The target was a bacterial ester cyclase with the sequence: MRTFHALTLQPNFRNAGKICFHPIAALGTQGDDMKSAREVVLAWIDALNNRDAEAIAVLCHEDVVNLQMPIGDPSIGRPAMLEHFPRLFNAFPDCRVRSLQLLEDNEWAILEWELTGTWQGMFFGHQPNGHSIKVRGCEIFQVANGMIKSQRGYWDKATWFGQLGIPLE

The starting binder was a nanobody (VHH), numbered here sequentially rather than by an antibody scheme: EVQLQASGGGLVQPGGSLRLSCAASGIDIRFYVMSWYRQAPGKQREVVATINRKGKTKYQDSVEGRFTISRDMAKNTVYLQMNSLKPEDTAVYFCNALDIEEPITHYWGQGTQVTVSS

The two are predicted to dock like this:
């Protein structure tokens, strides 16, 4: 296996002084330890399971790239995260991601996930029909300075869209 | 080898317009996701507009309807037309090329200053 470049840098802790979550404050854990890629992904899972798009966004770098391979067009930057995740939560208001396996190698984390939910809102331009989903996938996260720099999602579009009755094209 | 040369910034009154240009060399912009970012003093850099490889555009909410990203593939150049400028648009603007083939890579240009003041 090729050695990944280690991007584990000492956290740059700053007193934010604000109530709203600041990226540095999101890194400020007890003991001032830099958040590992694993710890960031666990926070991401928790934020998603609470349908908290703001909490997801503060885990990301300003230039984060989220590339869902079955979609092919990346979401770039925090504004795209604040657009994407509310749409997902509206489509599946009971969605829940379960960690099947979480692996870590320095700045990289690989999450094998299972997503469940009930289709209740518009999704890719299609009206909901109340069908349930149970879909597995793999997410590769690159974490730099305790924040998500990039995220690639690998999942079976035929399974997800098939469970919903949506055309693959 | 990849060079992104941003230009077209300057001083403009509120309500005015500017057009930024980003001339690329060492890459063919057709195969990259091209973006404009900005960084105001004391703030984090933020994406304001993207144009993907198929020509689809996306905008930050605060600039949608006022800014237009476009590209000229014959000149290998990306543009940002900025209309109805506001003081809060004051920032250094950066061109970015994103390679989404492995490895995922950002290429950054030097910034061009945009100042909106009366």
């Amino acid at each position: 296996m090729r050695t990944f470049h280690a991007l584990t840098l000492q956290p740059n802790f700053r007193n934010a002084g604000k109530i709203c979550f600041h990226p540095i404050a999101a890194l400020g854990t007890q003991g001032d330890d830099m958040k590992s890629a694993r710890e960031v992904v666990l926070a991401w899972i928790d934020a998603l399971n609470n349908r908290d798009a703001e909490a997801i966004a503060v885990l990301c770098h300003e230039d984060v790239v989220n590339l869902q391979m079955p979609i092919g067009d990346p979401s770039i930057g925090r504004p795209a995260m604040l657009e994407h995740f509310p749409r997902l939560f509206n489509a599946f208001p009971d969605c829940r991601v379960r960690s099947l396996q979480l692996l870590e190698d320095n700045e990289w984390a690989i999450l094998e996930w299972e997503l469940t939910g009930t289709w209740q809102g518009m999704f890719f331009g299609h009206q909901p029909n109340g069908h349930s989903i149970k879909v597995r996938g793999c997410e590769i996260f690159q974490v730099a300075n305790g924040m998500i720099k990039s995220q690639r999602g690998y999942w079976d579009k035929a399974t997800w869209f098939g469970q919903l009755g949506i055309p693959l094209e | 080898e990849v060079q992104l040369q941003a230009s077209g910034g300057g001083l403009v009154q509120p309500g005015g317009s500017l057009r930024l240009s980003c001339a690329a060399s060492g890459i063919d912009i057709r195969f990259y996701v091209m973006s404009w970012y900005r960084q105001a003093p004391g703030k984090q850099r933020e994406v304001v507009a993207t144009i993907n490889r198929k020509g689809k555009t996306k905008y930050q909410d605060s600039v949608e309807g006022r800014f237009t990203i476009s590209r000229d593939m014959a000149k290998n150049t990306v543009y940002l037309q900025m209309n109805s400028l506001k003081p809060e648009d004051t920032a250094v603007y950066f061109c970015n090329a994103l390679d989404i083939e492995e490895p995922i890579t950002h290429y950054w240009g030097q910034g061009t200053q945009v100042t909106v003041s009366s």

All structures and binding effects below are model predictions, and experiments might show otherwise.

The first round introduced P103R into the binder's CDR3, where the proline had no consistent contact with the target. The mutation was predicted to be advantageous, and the variant became the current lead. The arginine found no steady partner either, although binder I104 gained contact with target S150 and binder E102 lost its salt bridge to target R152. These contacts did not clearly explain the gain; removing the proline may have let the loop settle differently.

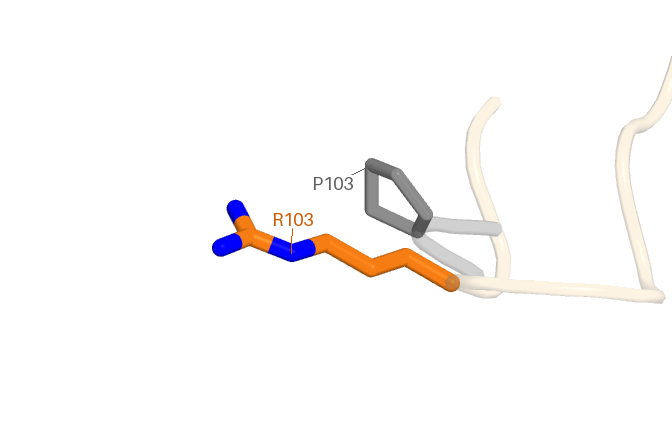
P103R is shown with no target residue near enough to draw, in the close-up colours of gray for the old side chain, orange for the new and blue for the target. Here and below, any dashes link polar atoms that lie close in one sampled model; a bond that most other predictions lack is treated as absent in the text.

Round 2 paired S35F in CDR1 with N52Y in CDR2. The serine had only grazed target I76, while the asparagine had hydrogen-bonded to target D73. The calculation strongly disfavored the pair, which was dropped. The variant could not be placed reliably on the target. One or both aromatic rings may have been too bulky to fit against this target loop.

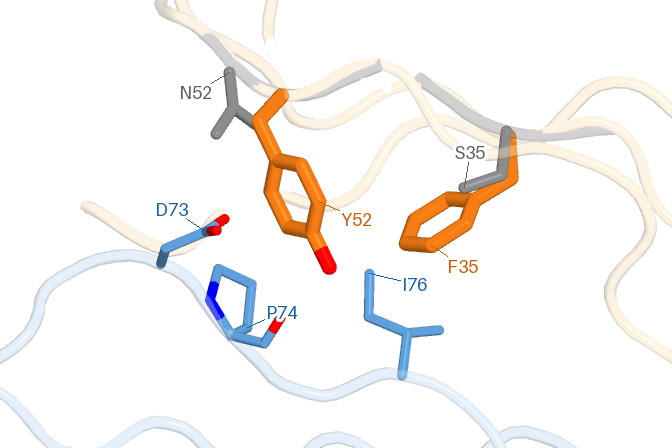
N52Y and S35F are shown near target D73, P74 and I76, with the variant overlaid on the earlier design's pose.

Round 3 combined N52Y and K58Y in CDR2 with H106W in CDR3. Binder N52 and K58 had engaged target D73 through a hydrogen bond and a salt bridge, respectively. Binder H106 had rested against target D63 and V65, hydrogen-bonding to the D63 backbone. Predicted affinity was far lower, and the current lead stood. No dependable binding mode emerged, perhaps because large aromatic side chains had disrupted these polar interactions.

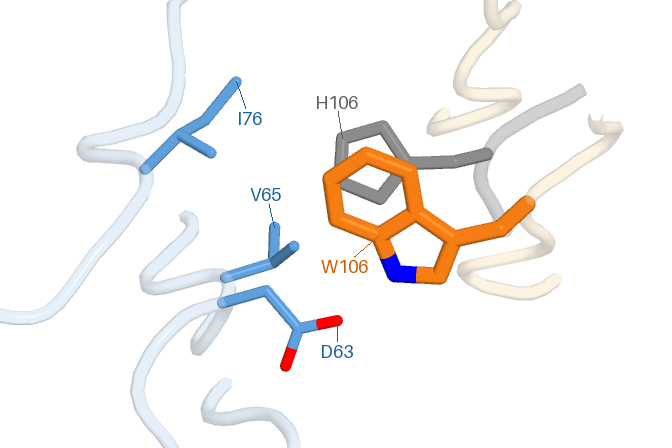
H106W is shown with target D63, V65 and I76.

Round 4 made I100T and H106Q in CDR3. The isoleucine had lain against target L67 and P74, and the histidine against target D63 and V65. This variant was expected to be a much weaker binder and was discarded. T100 retained L67 but lost P74, which binder L98 now touched, and Q106 kept only the hydrogen bond to the D63 backbone. Poorer nonpolar packing was a likely cause, though this round could not divide it between the mutations.

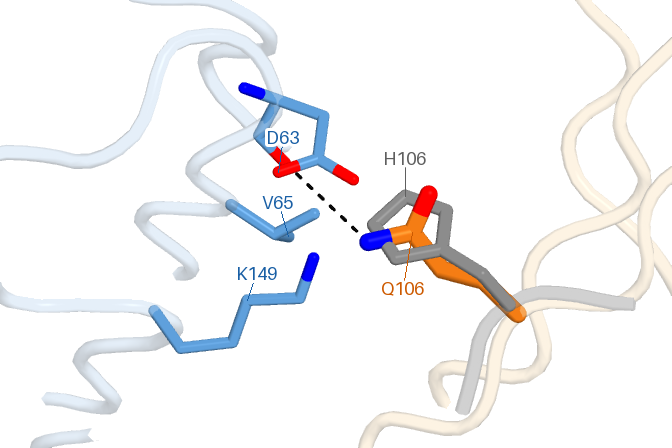
H106Q is shown with target D63, V65 and K149.

Round 5 brought together N52L in CDR2 and L98V and I104V in CDR3. On the target, the asparagine had bonded to D73, the leucine had touched V65 and I76, and the isoleucine had spanned V65, L67, S150 and R152. The set was predicted to be tolerated, with no clear benefit, and was not kept. L52 leaned on target D73 and P74 without a hydrogen bond, V98 kept only V65, and V104 kept V65 and S150. Elsewhere, binder V47 reached target I76, binder K56 formed a salt bridge with target D73, and binder E102 made a backbone hydrogen bond with target R152. These gains may have offset the shorter reach of the valines.

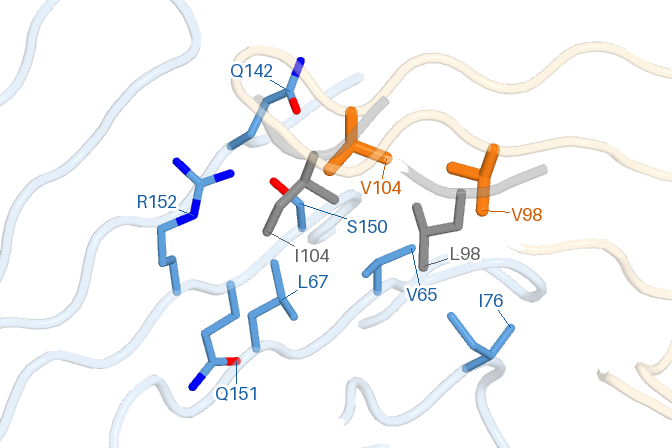
I104V and L98V are shown among target residues including V65, L67, I76, S150 and R152.

Round 6 tested N52Q and E102V, replacing the asparagine bonded to target D73 and a CDR3 glutamate that only brushed target R152. The calculation favored this variant, making it the current lead. Q52 stayed against D73 and hydrogen-bonded to the backbone of target P74, while V102 remained at the fringe of R152. Binder V47 also met target I76, and binder K58 formed a salt bridge with target E83. Glutamine's extra methylene plausibly brought its amide within reach of the backbone, although this round did not isolate that effect.

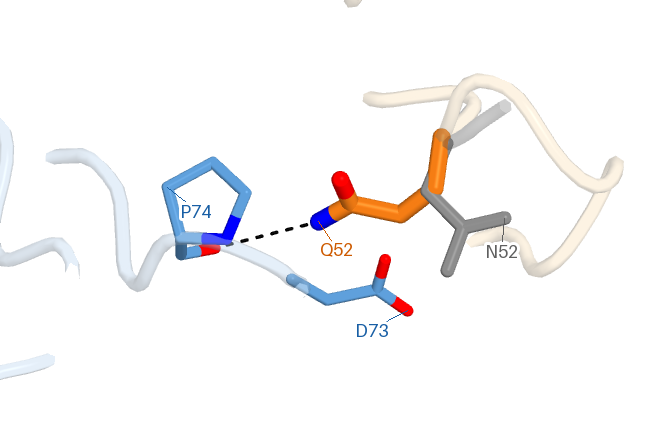
N52Q is shown with target D73 and P74.

Round 7 examined H106Q alone, at the histidine that contacted target D63 and V65. Predicted affinity was essentially unchanged, so the current lead was retained. The glutamine preserved the packing and backbone hydrogen bond at D63 but lost V65, while binder L98 picked up target P74. An amide could apparently stand in for the histidine ring as a hydrogen-bonding group.

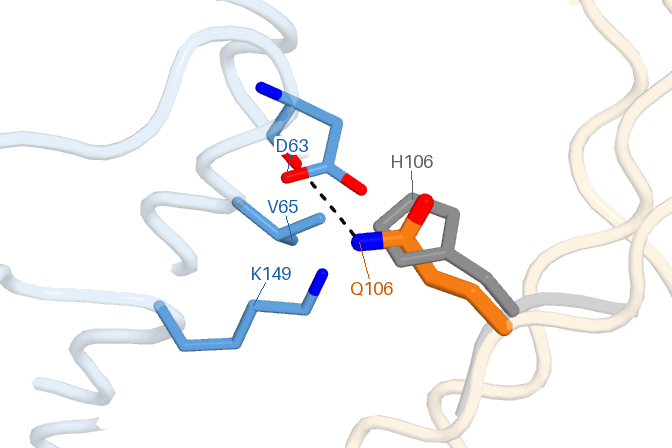
H106Q is drawn beside target D63, V65 and K149.

Round 8 introduced Q52V and L98F. The glutamine had engaged target D73 and the P74 backbone, and the leucine had sat against target V65 and I76. The pair was predicted to be severely damaging and was set aside. No trustworthy pose was obtained. A valine side chain cannot hydrogen-bond and phenylalanine may have overfilled the leucine's space, so either could have contributed.

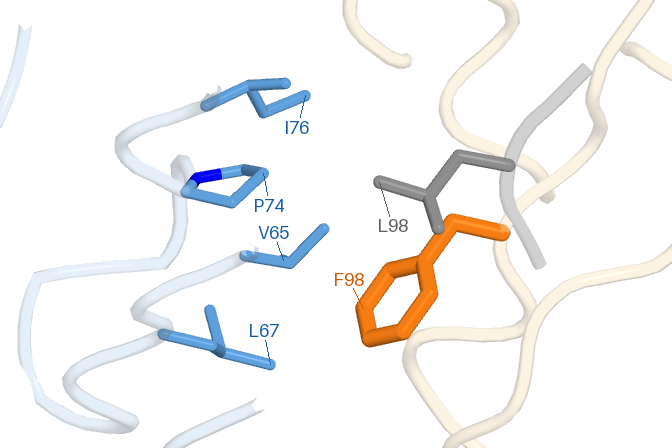
L98F is shown with target V65, L67, P74 and I76.

Round 9 combined the reversion Q52N with H106Q, altering the residues that bonded to the target backbone at P74 and D63, respectively. The variant was expected to be a weaker binder and was not carried forward. N52 bonded to target D73 in place of P74, Q106 kept only its backbone bond, and binder V33 lost contact with P74. Because H106Q alone had been neutral on the same lead, the loss pointed to position 52, where the longer amide seemed to fit the target loop better.

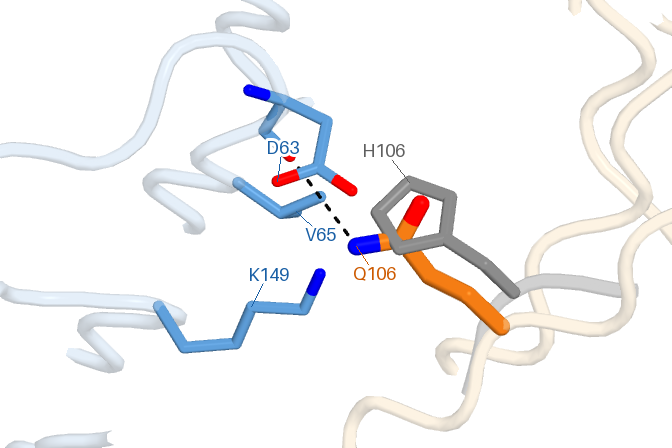
H106Q appears alongside target D63, V65 and K149.

Round 10 made V102W and H106N in CDR3. The valine had scarcely reached target R152, whereas the histidine had engaged target D63 and V65. Predicted affinity fell sharply, and neither mutation was kept. Without a reliable pose, contacts could not explain the result. Asparagine may have been too short to reach the D63 backbone, or tryptophan too large for its place in the loop.

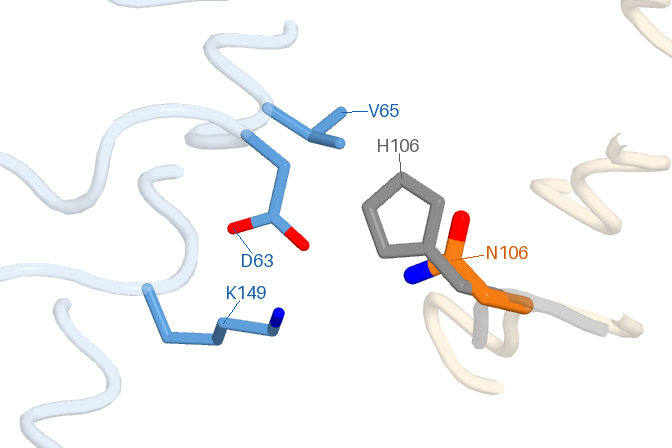
H106N is shown with target D63, V65 and K149.

Round 11 tried S35T, at the CDR1 serine on the edge of target I76. The calculation was indifferent to it, and the serine stayed. Threonine likewise made only glancing contact with I76, suggesting that there was room for an extra methyl group but little to gain from one.

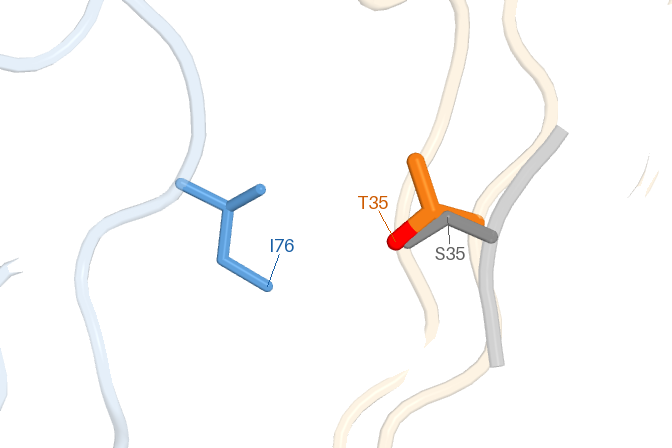
S35T is shown with target I76.

Round 12 coupled S35D with L98Y, replacing that serine near target I76 and the leucine lying on target V65 and I76. The combination was heavily disfavored by the calculation, leaving the current lead in place. The binder's position on the target was uncertain. A carboxylate and a bulky phenol were both plausibly poor matches for these aliphatic residues.

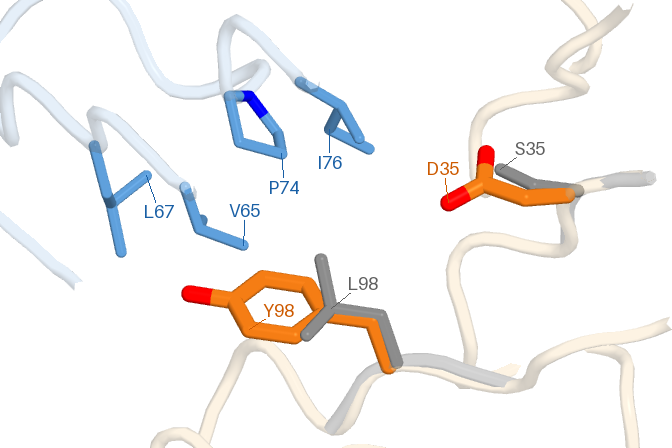
L98Y and S35D are shown near target V65, L67, P74 and I76, with the variant overlaid on the earlier design's pose.

Round 13 made L98I, V102E and H106Q, all in CDR3. On the target, the leucine had contacted V65 and I76, the valine had skimmed R152, and the histidine had met D63 and V65. Predicted affinity was higher, and all three mutations passed into the current lead. I98 touched only V65, the restored E102 made a backbone hydrogen bond with R152, and Q106 bonded to the D63 backbone while resting on V65. Binder R103 now lay against target W108, a pairing that can allow a cation–π interaction. The loop may have seated better as a whole, but no single mutation could be credited.

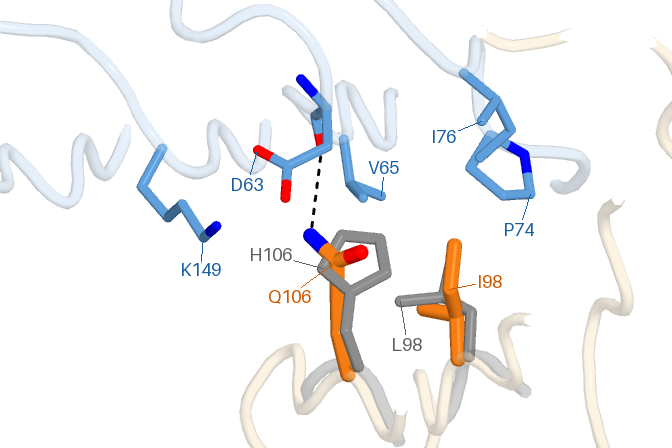
H106Q and L98I are shown with target D63, V65, P74, I76 and K149.

Round 14 introduced I104P, at the CDR3 isoleucine that covered target V65, S150 and R152. The mutation was predicted to be highly damaging and was rejected. Proline retained only S150, although binder I98 gained target I76. The compact ring probably could not cover the target strands as isoleucine had, and it may also have constrained the loop's backbone.

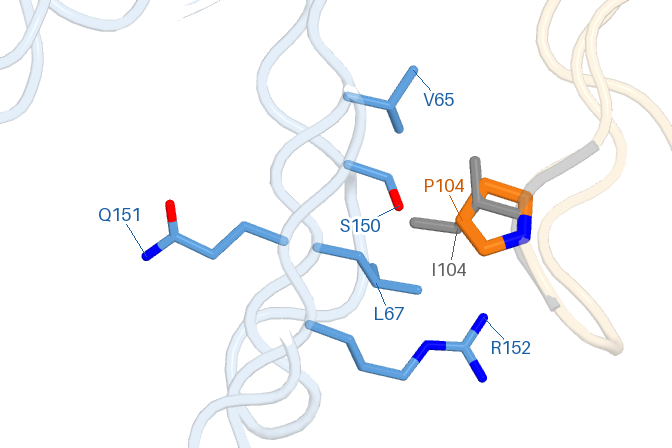
I104P is shown with target V65, L67, S150, Q151 and R152.

Round 15 tested I100T alone, at the CDR3 isoleucine lying across target L67 and P74. The calculation disfavored it, and the isoleucine was kept. As in round 4, threonine held L67 but lost P74, and a new contact between binder I98 and target I76 did not make up the difference. This nonpolar surface appeared to need a larger, more hydrophobic side chain than threonine.

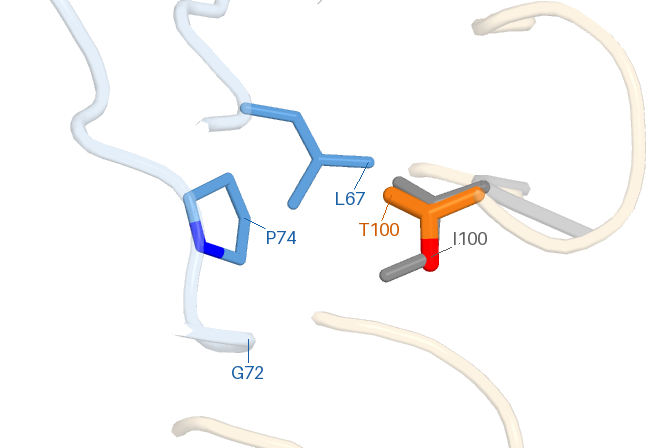
I100T is shown with target L67, G72 and P74.

The best design was the lead from round 13, which differed from the start by N52Q, L98I, P103R and H106Q. It had a confidently modelled interface and was expected to be a much stronger binder than the starting nanobody.

Its sequence was: EVQLQASGGGLVQPGGSLRLSCAASGIDIRFYVMSWYRQAPGKQREVVATIQRKGKTKYQDSVEGRFTISRDMAKNTVYLQMNSLKPEDTAVYFCNAIDIEERITQYWGQGTQVTVSS

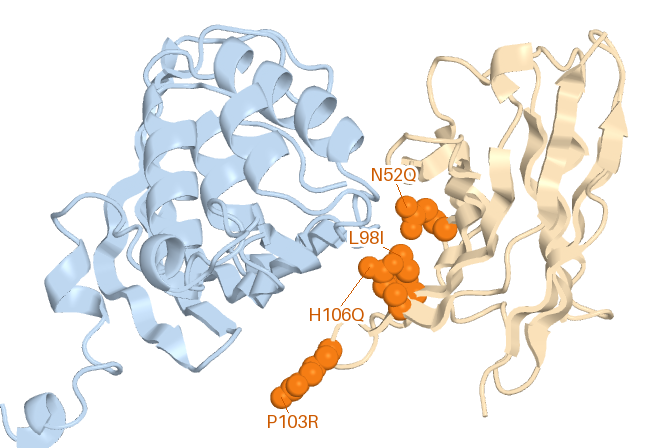
The final complex is shown with the target in pale blue, the binder in pale orange and the side chains that differ from the start as orange spheres.

Overall, the predictions favored a binder that covered target V65, L67 and P74 with aliphatic side chains, chiefly I98, I100 and I104 in CDR3, supported by binder V33 on target P74 and binder V47 on target I76. Around this patch they favored hydrogen bonds to the target backbone, from glutamine at binder position 52 and glutamine or histidine at 106. Arginine was preferred to proline at binder position 103, and either serine or threonine suited position 35. In the final model, binder Y37, R45 and W108 also surrounded target D63, binder Q44 bonded to target R78, and binder K58 paired with target E83, though none was tested alone.

The predictions argued against threonine at binder position 100, proline at 104 and shortening Q52 to asparagine. Every variant that introduced an aromatic residue, at 35, 52, 58, 98, 102 or 106, was strongly disfavored. Each carried several mutations, however, so they supported a general caution about added bulk rather than a verdict on any one position.